Mutating a nanobody against an archaeal DUF1801 protein

The starting design is a 114-residue nanobody that lies along a mostly helical face of its target, a DUF1801 domain-containing protein from a Euryarchaeota archaeon.

Target: MKNDKFVFLWSQIVELVKLECEGLNIIREQPGDLRIETLEGRPFVTIRIQRRHVGVYLLPLYYHQHLITKYIDELRKGKTTLYFTQNTNVDEVEIRNLIQNCRTMIGRY

Starting nanobody: QVQLVESGGGLVQAGGSLRLSCAASGSISKYFRVGWYRQAPGKQRELVAAILSIGIIAYADSVKGRFTLSRDNAKNTVYLQMNSLKPEDTAVYYCNVRRRDSYWGQGTQVTVSS

The two are predicted to dock like this:
Amino acid sequence: MKNDKFVFLWSQIVELVKLECEGLNIIREQPGDLRIETLEGRPFVTIRIQRRHVGVYLLPLYYHQHLITKYIDELRKGKTTLYFTQNTNVDEVEIRNLIQNCRTMIGRY
Amino acid sequence: QVQLVESGGGLVQAGGSLRLSCAASGSISKYFRVGWYRQAPGKQRELVAAILSIGIIAYADSVKGRFTLSRDNAKNTVYLQMNSLKPEDTAVYYCNVRRRDSYWGQGTQVTVSS
Repeated sequence: MKNDKFVFLWSQIVELVKLECEGLNIIREQPGDLRIETLEGRPFVTIRIQRRHVGVYLLPLYYHQHLITKYIDELRKGKTTLYFTQNTNVDEVEIRNLIQNCRTMIGRY
Repeated sequence: QVQLVESGGGLVQAGGSLRLSCAASGSISKYFRVGWYRQAPGKQRELVAAILSIGIIAYADSVKGRFTLSRDNAKNTVYLQMNSLKPEDTAVYYCNVRRRDSYWGQGTQVTVSS
């Protein structure tokens, strides 16, 4: 597995995300790459290990930026991408709440 | 809700082996993380080995090549095979499972003498 230093961080984030994504379509699930779509086939969340970070890509955020808290905004690169590094304080409640709120936007993006 | 009972700890000479077992009172296949942590006197609890999301097994660098994590979902049991033991492996070893909440065993002492 490439880039073992991010495997725990990636797995931690995946665990939080999957907890809130029951019933959605997991279309890719392999080490370092989780991709989930809505039942209608629209992208919802992608979590990937990249060279220097773990990226979380949330398409609902492009259309519903009101969901972004101060904590999430500090992680954001562009409109839809959260950037996690080894130095990131992972606030599990914030992440779970964000995913849950994005899920309520299914059908509105 | 799940109870975890560790066994297999004890006193062993350096270079020896031990096999730890963790029996769960219910299914372990539903958890996203299943594994072992340890805490030596005066140190923080640290990951030893865990089956992470999607079946990735991660090991602490200090144990790679010497320890092997496995599980038997039919028996609701997690195992840690510890080979080539060193005095620095001396610690209380804790079984852990996690989905929304974390559940911990009571711990089993492993002592490695020189």

Every structure and binding outcome here is computed rather than measured. Numbering is sequential along each chain, without an antibody scheme.

The nanobody's CDR2 covers a largely hydrophobic patch around the target's Val7, Phe8, Trp10 and Pro31. From CDR1, Phe32 and Arg33 meet the same helix farther along, around target Glu15. In CDR3, Arg98, Arg99 and Arg100 pair with the target's Glu92, Glu22 and Glu20, respectively. The framework joins in too, with Leu47 against target Phe8 and Lys64 bridging to target Asp4. This is our initial baseline, the design each variant is built on and compared with until something beats it.

1. F32H changes the CDR1 phenylalanine that rests on the target's Glu15, Lys18 and Leu19. In this model, it appears to leave the binder much worse at binding the target. No reliable pose emerges, so I can only infer that the smaller, more polar imidazole is a poor cover for the leucine and the aliphatic stems of its charged neighbours.

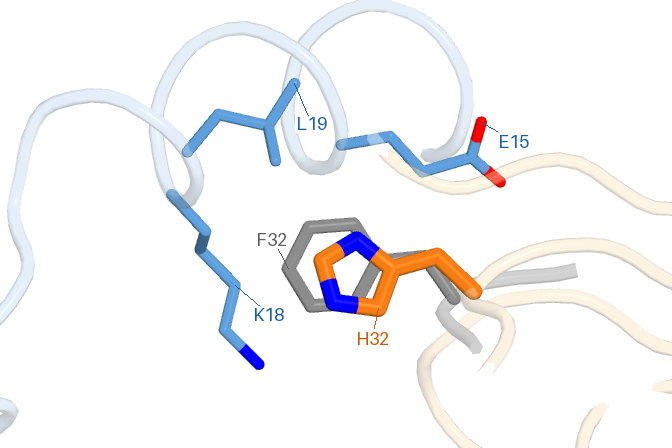
F32H beside target Glu15, Lys18 and Leu19, with the old side chain gray, the new one orange and target residues blue. These views use one predicted model apiece and draw its polar contacts as dashes; the discussion ignores those that don't recur across predictions.

2. F32V, L52R and S53L come together. Binder Phe32 lies on the patch just described, Leu52 touches target Phe8 and Ser11, and Ser53 meets Glu15 while making a backbone hydrogen bond to Ser11. This variant is expected to bind far less avidly than the baseline. Its placement is uncertain. Losing a ring or putting a charge beside target Phe8 could each be costly, but the effects cannot be separated.

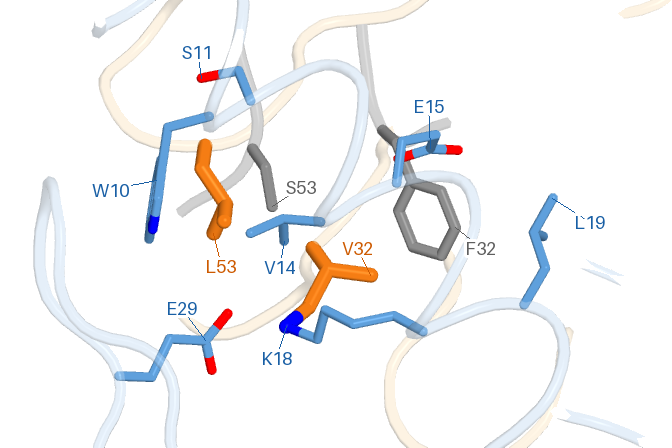
S53L and F32V with target Trp10, Ser11, Val14, Glu15, Lys18 and Leu19.

3. R33S shortens the CDR1 arginine that lies against target Glu15 and forms a salt bridge with it. The predicted call is much worse. The model cannot settle on a pose, plausibly because serine has neither the reach nor the charge to hold that carboxylate.

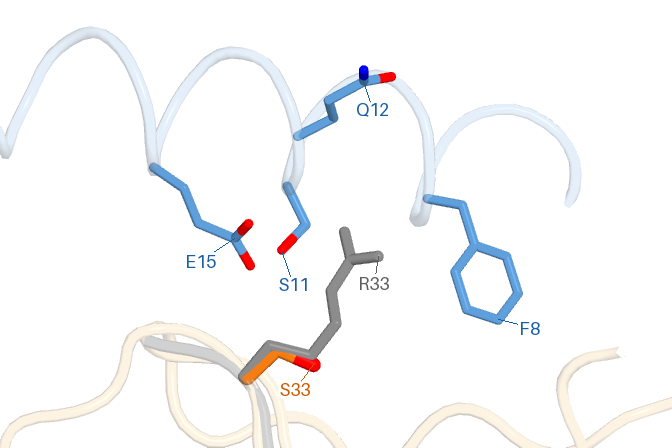
R33S laid onto the earlier design's pose, with target Phe8, Ser11, Gln12 and Glu15.

4. F32G removes the binder side chain covering target Glu15, Lys18 and Leu19. The variant's affinity is estimated to be far lower than the baseline's. There is no dependable structure to inspect, but taken with the histidine result, this suggests that the site needs a large nonpolar surface. Glycine may also loosen the loop.

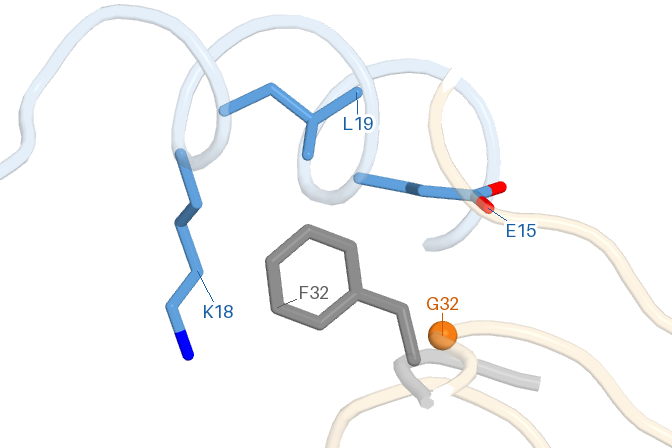
F32G with target Glu15, Lys18 and Leu19.

5. R100Y replaces a CDR3 arginine in mixed surroundings: it touches target Leu19 and pairs with Glu20, but also sits near the target's positively charged Arg96. The mutation appears to impair predicted binding severely. The complex is too uncertain to show where the tyrosine goes. My reading is that the Glu20 salt bridge is worth more than any relief from repulsion.

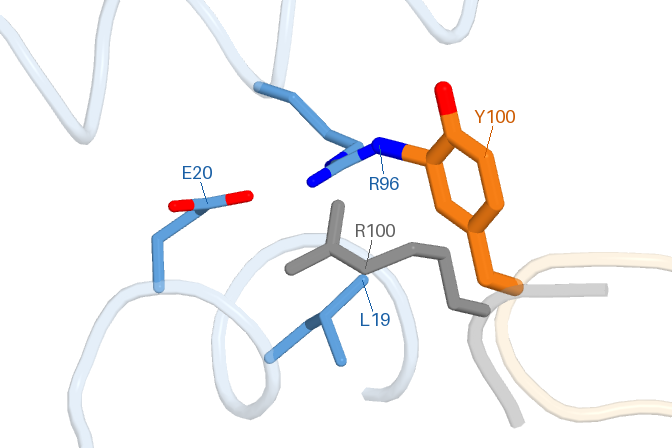
R100Y with target Leu19, Glu20 and Arg96.

6. A58G takes away a CDR2 methyl group that sits against target Phe8. The computed binding outcome, relative to the baseline, is a gain, and A58G is carried forward. Gly58 only grazes the ring, so the contacts do not explain the improvement. Perhaps the space is tight, or the backbone benefits from glycine's freedom.

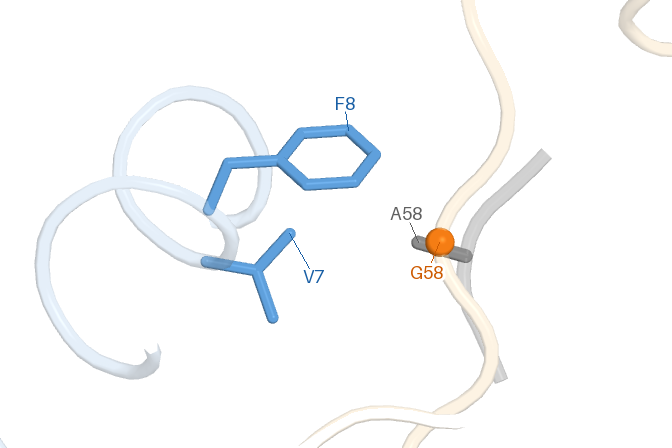
A58G with target Val7 and Phe8.

7. G58N puts an amide side chain on that same binder position, now scarcely in contact with target Phe8. In this model, it appears to leave the binder far worse at binding, so Gly58 stays. No convincing pose is found. With glycine ahead of alanine and asparagine faring badly, limited room beside the ring is a reasonable inference.

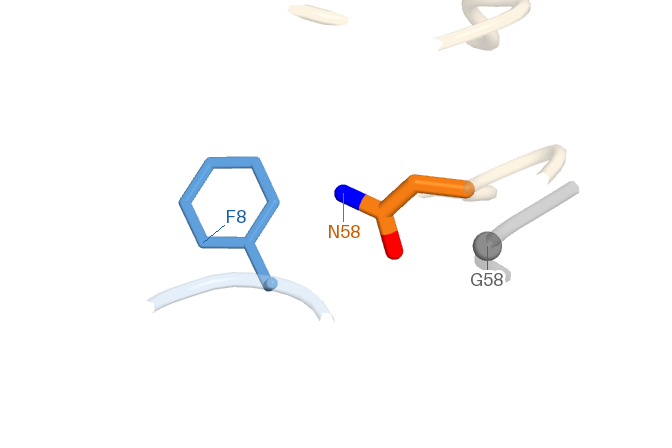
G58N with target Phe8.

8. S53V, I54L and Y59N all fall in CDR2. In the current baseline, Ser53 touches target Val14 and Glu15, Ile54 lies against Trp10, Glu29, Gln30 and Pro31, and Tyr59 just brushes Phe8. By prediction, this binder should bind much more avidly, and it becomes the baseline with all three mutations. Val53 now nestles against target Trp10, Ser11 and Val14, Leu54 keeps Glu29 through Pro31, and Asn59 remains marginal. Binder positions 54 and 56 both lose contact with Trp10, while Arg98 gains a salt bridge to target Glu15. A compact hydrophobe between Trp10 and Val14 is an appealing explanation, but no variant tests the valine alone.

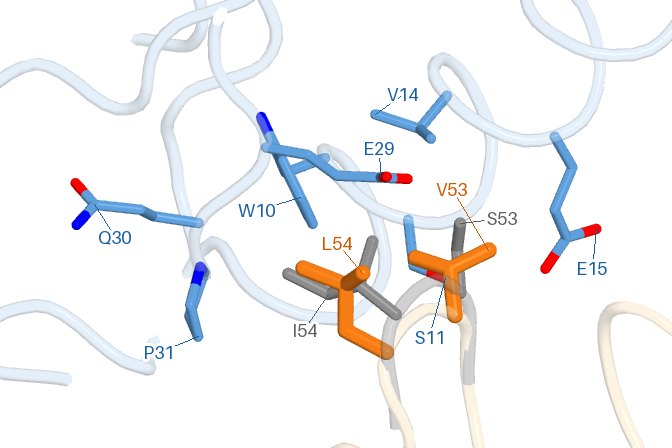
I54L and S53V with target Trp10, Ser11, Val14, Glu15 and Glu29 through Pro31.

9. R98Y exchanges the CDR3 arginine that now bridges target Glu15 and Glu92 for a neutral aromatic. The variant's affinity is estimated to be much lower than that of the baseline. Tyr98 leans on Glu15 but cannot replace the ion pairs, and binder Arg100 loses its bridge to target Glu20. Binder Val53 gains a backbone hydrogen bond to target Ser11, apparently too little to offset the lost charge pairing.

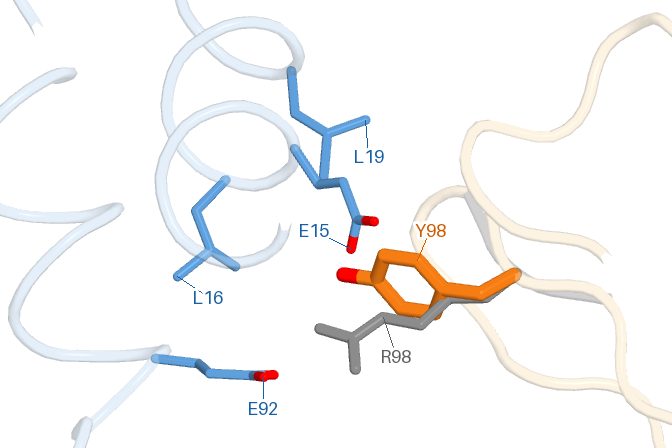
R98Y with target Glu15, Leu16, Leu19 and Glu92.

10. R33T returns to the CDR1 arginine paired with target Glu15. It appears to weaken modelled binding sharply. Thr33 still hydrogen-bonds to Glu15, and once again the binder gains the Val53 backbone bond to Ser11 while losing the Arg100 bridge to Glu20. As with serine, a short hydroxyl side chain seems a poor substitute for a long cation.

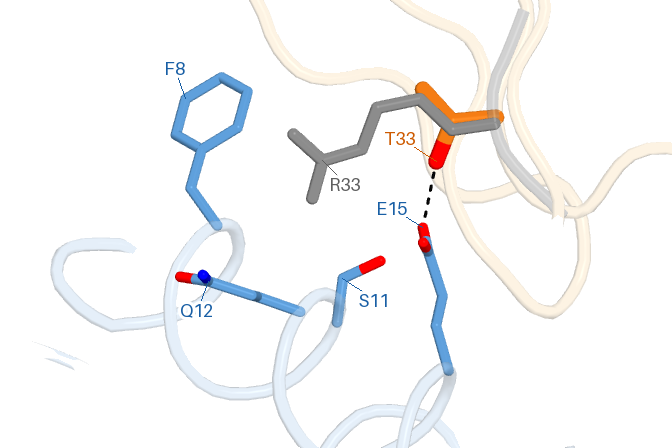
R33T with target Phe8, Ser11, Gln12 and Glu15.

11. I56L moves the branch point of a CDR2 side chain that touches target Val7 and Pro31. Against the baseline, the predicted binding outcome is a gain, and the mutation is kept. Leu56 holds those contacts and also reaches target Trp10, which suggests that its shape fits this patch better. Elsewhere, binder Arg33 picks up target Phe8 and Val53 makes its backbone bond to Ser11, although that bond has also turned up in losing variants.

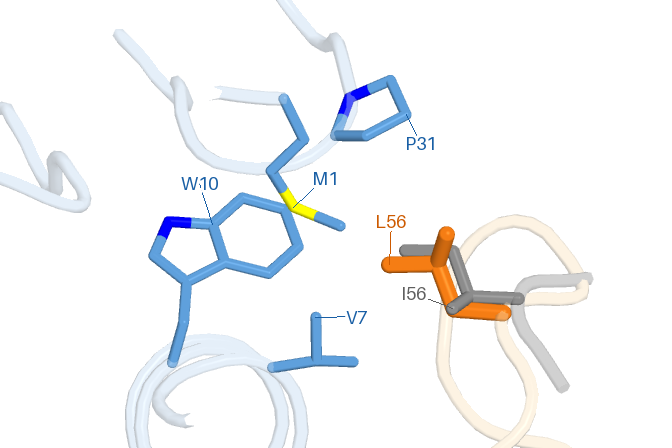
I56L with target Met1, Val7, Trp10 and Pro31.

12. L52M, L54M and L56W replace the CDR2 leucines. In this baseline, Leu52 sits on target Phe8 and Ser11, Leu54 on Trp10 and Glu29 through Pro31, and Leu56 on Val7, Trp10 and Pro31. In the model, the trio appears to leave the binder much worse at binding. The methionines keep the same partners, and Trp56 adds target Met1 and Ile49. However, binder Val53 loses its backbone bond to Ser11 and Arg98 its bridge to Glu15. The added bulk may nudge the nanobody out of position, though I cannot blame any one mutation.

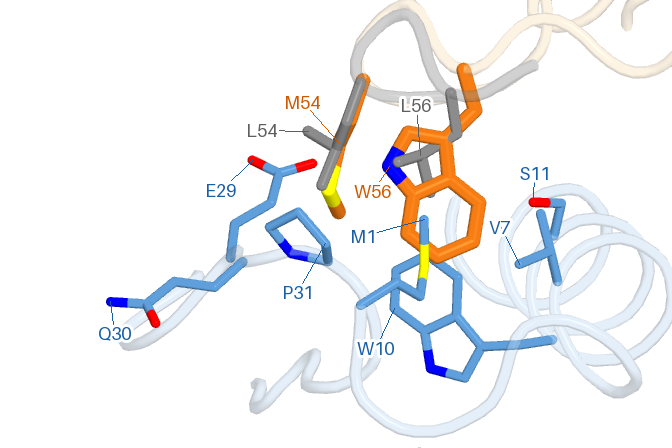
L56W and L54M with target Met1, Val7, Trp10, Ser11 and Glu29 through Pro31.

13. L52F introduces a ring where the binder's leucine meets target Phe8 and Ser11. The variant is expected to bind less avidly than the baseline. Phe52 touches the same residues, but binder Arg33 comes off Phe8, and Val53 loses both Trp10 and its backbone bond to Ser11. The larger, stiffer side chain probably fits at its neighbours' expense.

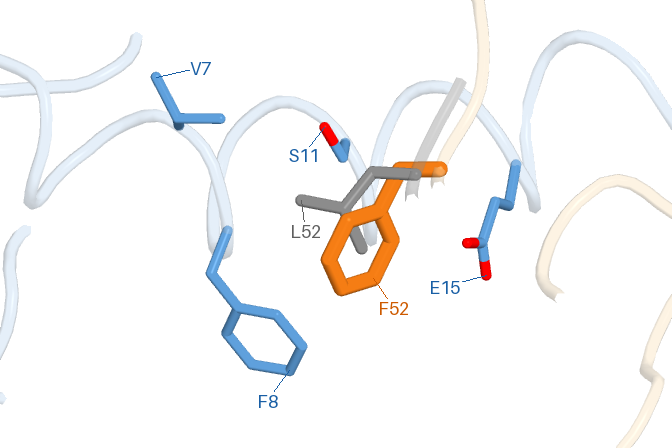
L52F with target Val7, Phe8, Ser11 and Glu15.

14. V53L, L54I and R100E combine CDR2 reshaping with a CDR3 charge reversal. Binder Val53 contacts target Trp10, Ser11 and Val14, Leu54 covers Trp10 and Glu29 through Pro31, and Arg100 engages Leu19 and Glu20. The computed call is far worse. Leu53 shifts to Val14 and Glu15 and gives up the backbone bond, while Ile54 keeps its predecessor's partners. Glu100 stays on Leu19 and pairs with target Arg96 in place of Glu20, and binder Phe32 loses target Lys18. The new salt bridge looks sensible, but either that exchange or a poorer fit at position 53 could underlie the loss.

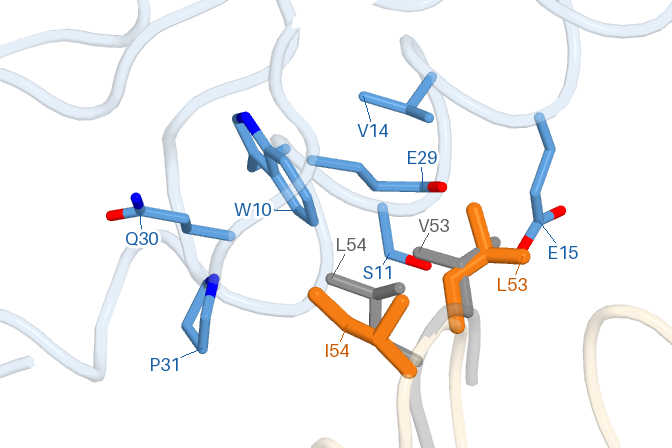
L54I and V53L with target Trp10, Ser11, Val14, Glu15 and Glu29 through Pro31.

15. R98N substitutes a small amide for the binder arginine spanning target Glu15 and Glu92. The variant's affinity is estimated to be lower than the baseline's. Asn98 hydrogen-bonds to Glu15, but the salt bridges are gone. Keeping a polar link may explain why the drop is milder than with tyrosine, yet both results point to a need for positive charge.

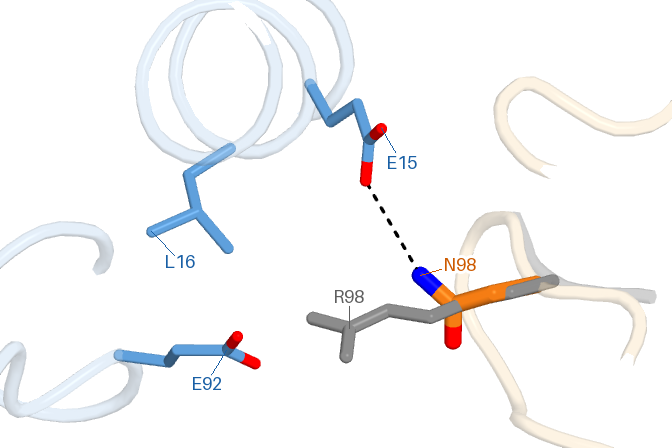
R98N with target Glu15, Leu16 and Glu92.

16. R33Y, I57V and R98F touch each CDR. Binder Arg33 lies on target Phe8 and pairs with Glu15, Ile57 skims Val7, and Arg98 bridges Glu15 and Glu92. The combination appears to impair predicted binding greatly. It yields no trustworthy pose. Stripping Glu15 of its cationic partners is the likely cause, given the single mutations at 33 and 98, and the effect of I57V remains unknown.

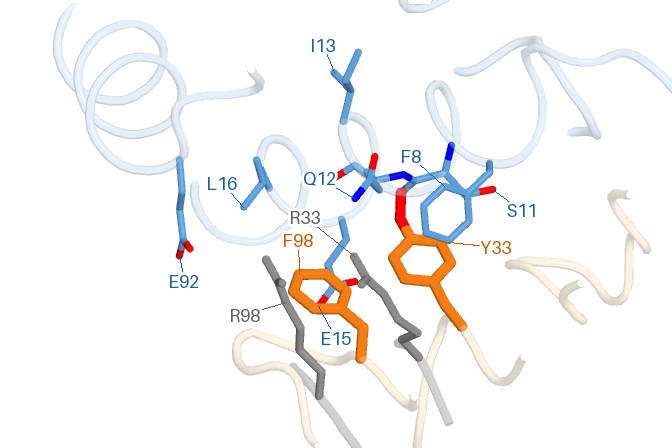
R33Y and R98F with target Phe8, Ser11, Gln12, Glu15, Leu16 and Glu92.

17. F32I, R33G and R100D alter the binder's ring on target Glu15, Lys18 and Leu19, its arginine on Phe8 and Glu15, and its arginine on Leu19 and Glu20. The modelled binding outcome is a large loss against the baseline. The nanobody cannot be placed with any assurance. Each position has proved sensitive on its own, so all may contribute.

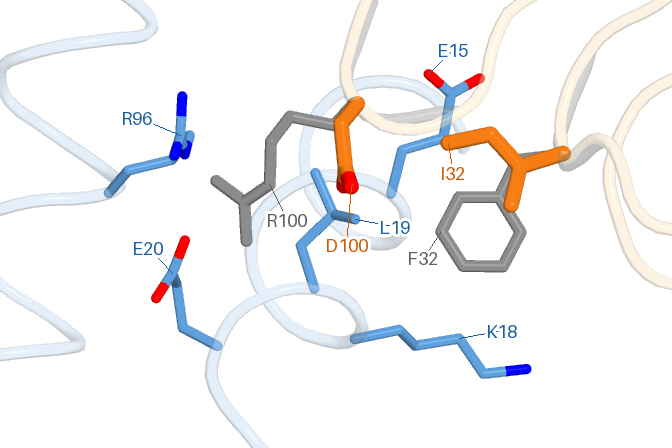
F32I and R100D laid onto the earlier design's pose, with target Glu15, Lys18, Leu19, Glu20 and Arg96.

18. R33F, L52V and R98E change binder residues that contact, respectively, target Phe8 and Glu15, Phe8 and Ser11, and Glu15 and Glu92. In this model, they appear to leave the binder far worse at binding, and the baseline stands. With no credible pose, I can only suggest that Glu98 is repelled by the target's glutamates, compounding the loss of Arg33. The valine's share cannot be isolated.

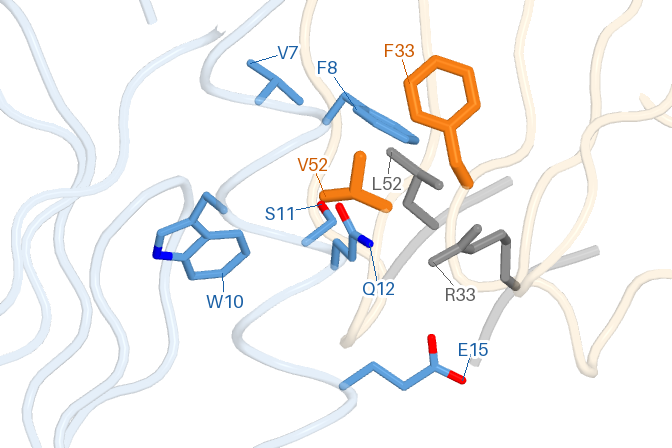
L52V and R33F with target Val7, Phe8, Trp10, Ser11, Gln12 and Glu15.

The best design is therefore variant 11, carrying S53V, I54L, I56L, A58G and Y59N. Its interface is modelled with confidence, and it is predicted to bind far better than the starting nanobody.

Final nanobody: QVQLVESGGGLVQAGGSLRLSCAASGSISKYFRVGWYRQAPGKQRELVAAILVLGLIGNADSVKGRFTLSRDNAKNTVYLQMNSLKPEDTAVYYCNVRRRDSYWGQGTQVTVSS

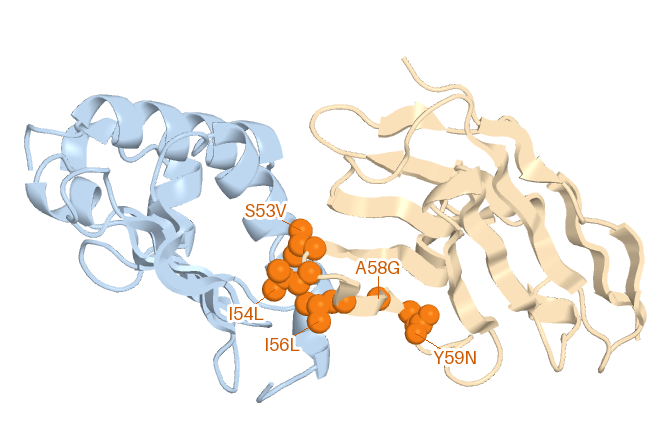
The whole final complex, with the target pale blue, the binder pale orange and side chains that differ from the start as orange spheres.

Against this target, the predictions favor a binder that offers positive charge to the acidic residues and closely fitted hydrophobes to the patch around Trp10. On the charged side, that means binder Arg33 and Arg98 at target Glu15, with Arg98 also reaching Glu92, and Arg100 at Glu20 despite the nearby target Arg96. They also favor keeping the binder's Phe32 ring over Lys18 and Leu19. Binder Leu47, Lys64 and Arg99 retain their contacts, but their importance is untested.

In CDR2, the predictions favor medium aliphatic side chains, namely Leu52, Val53, Leu54 and Leu56, with glycine at 58 beside target Phe8. Val53 and Leu54 are supported only as a package with Asn59. The changes to avoid, on this evidence, are neutralizing or reversing the arginines at 33, 98 and 100, making position 32 smaller or more polar, and crowding CDR2, where a larger side chain can touch more of the target while the design's predicted binding falls.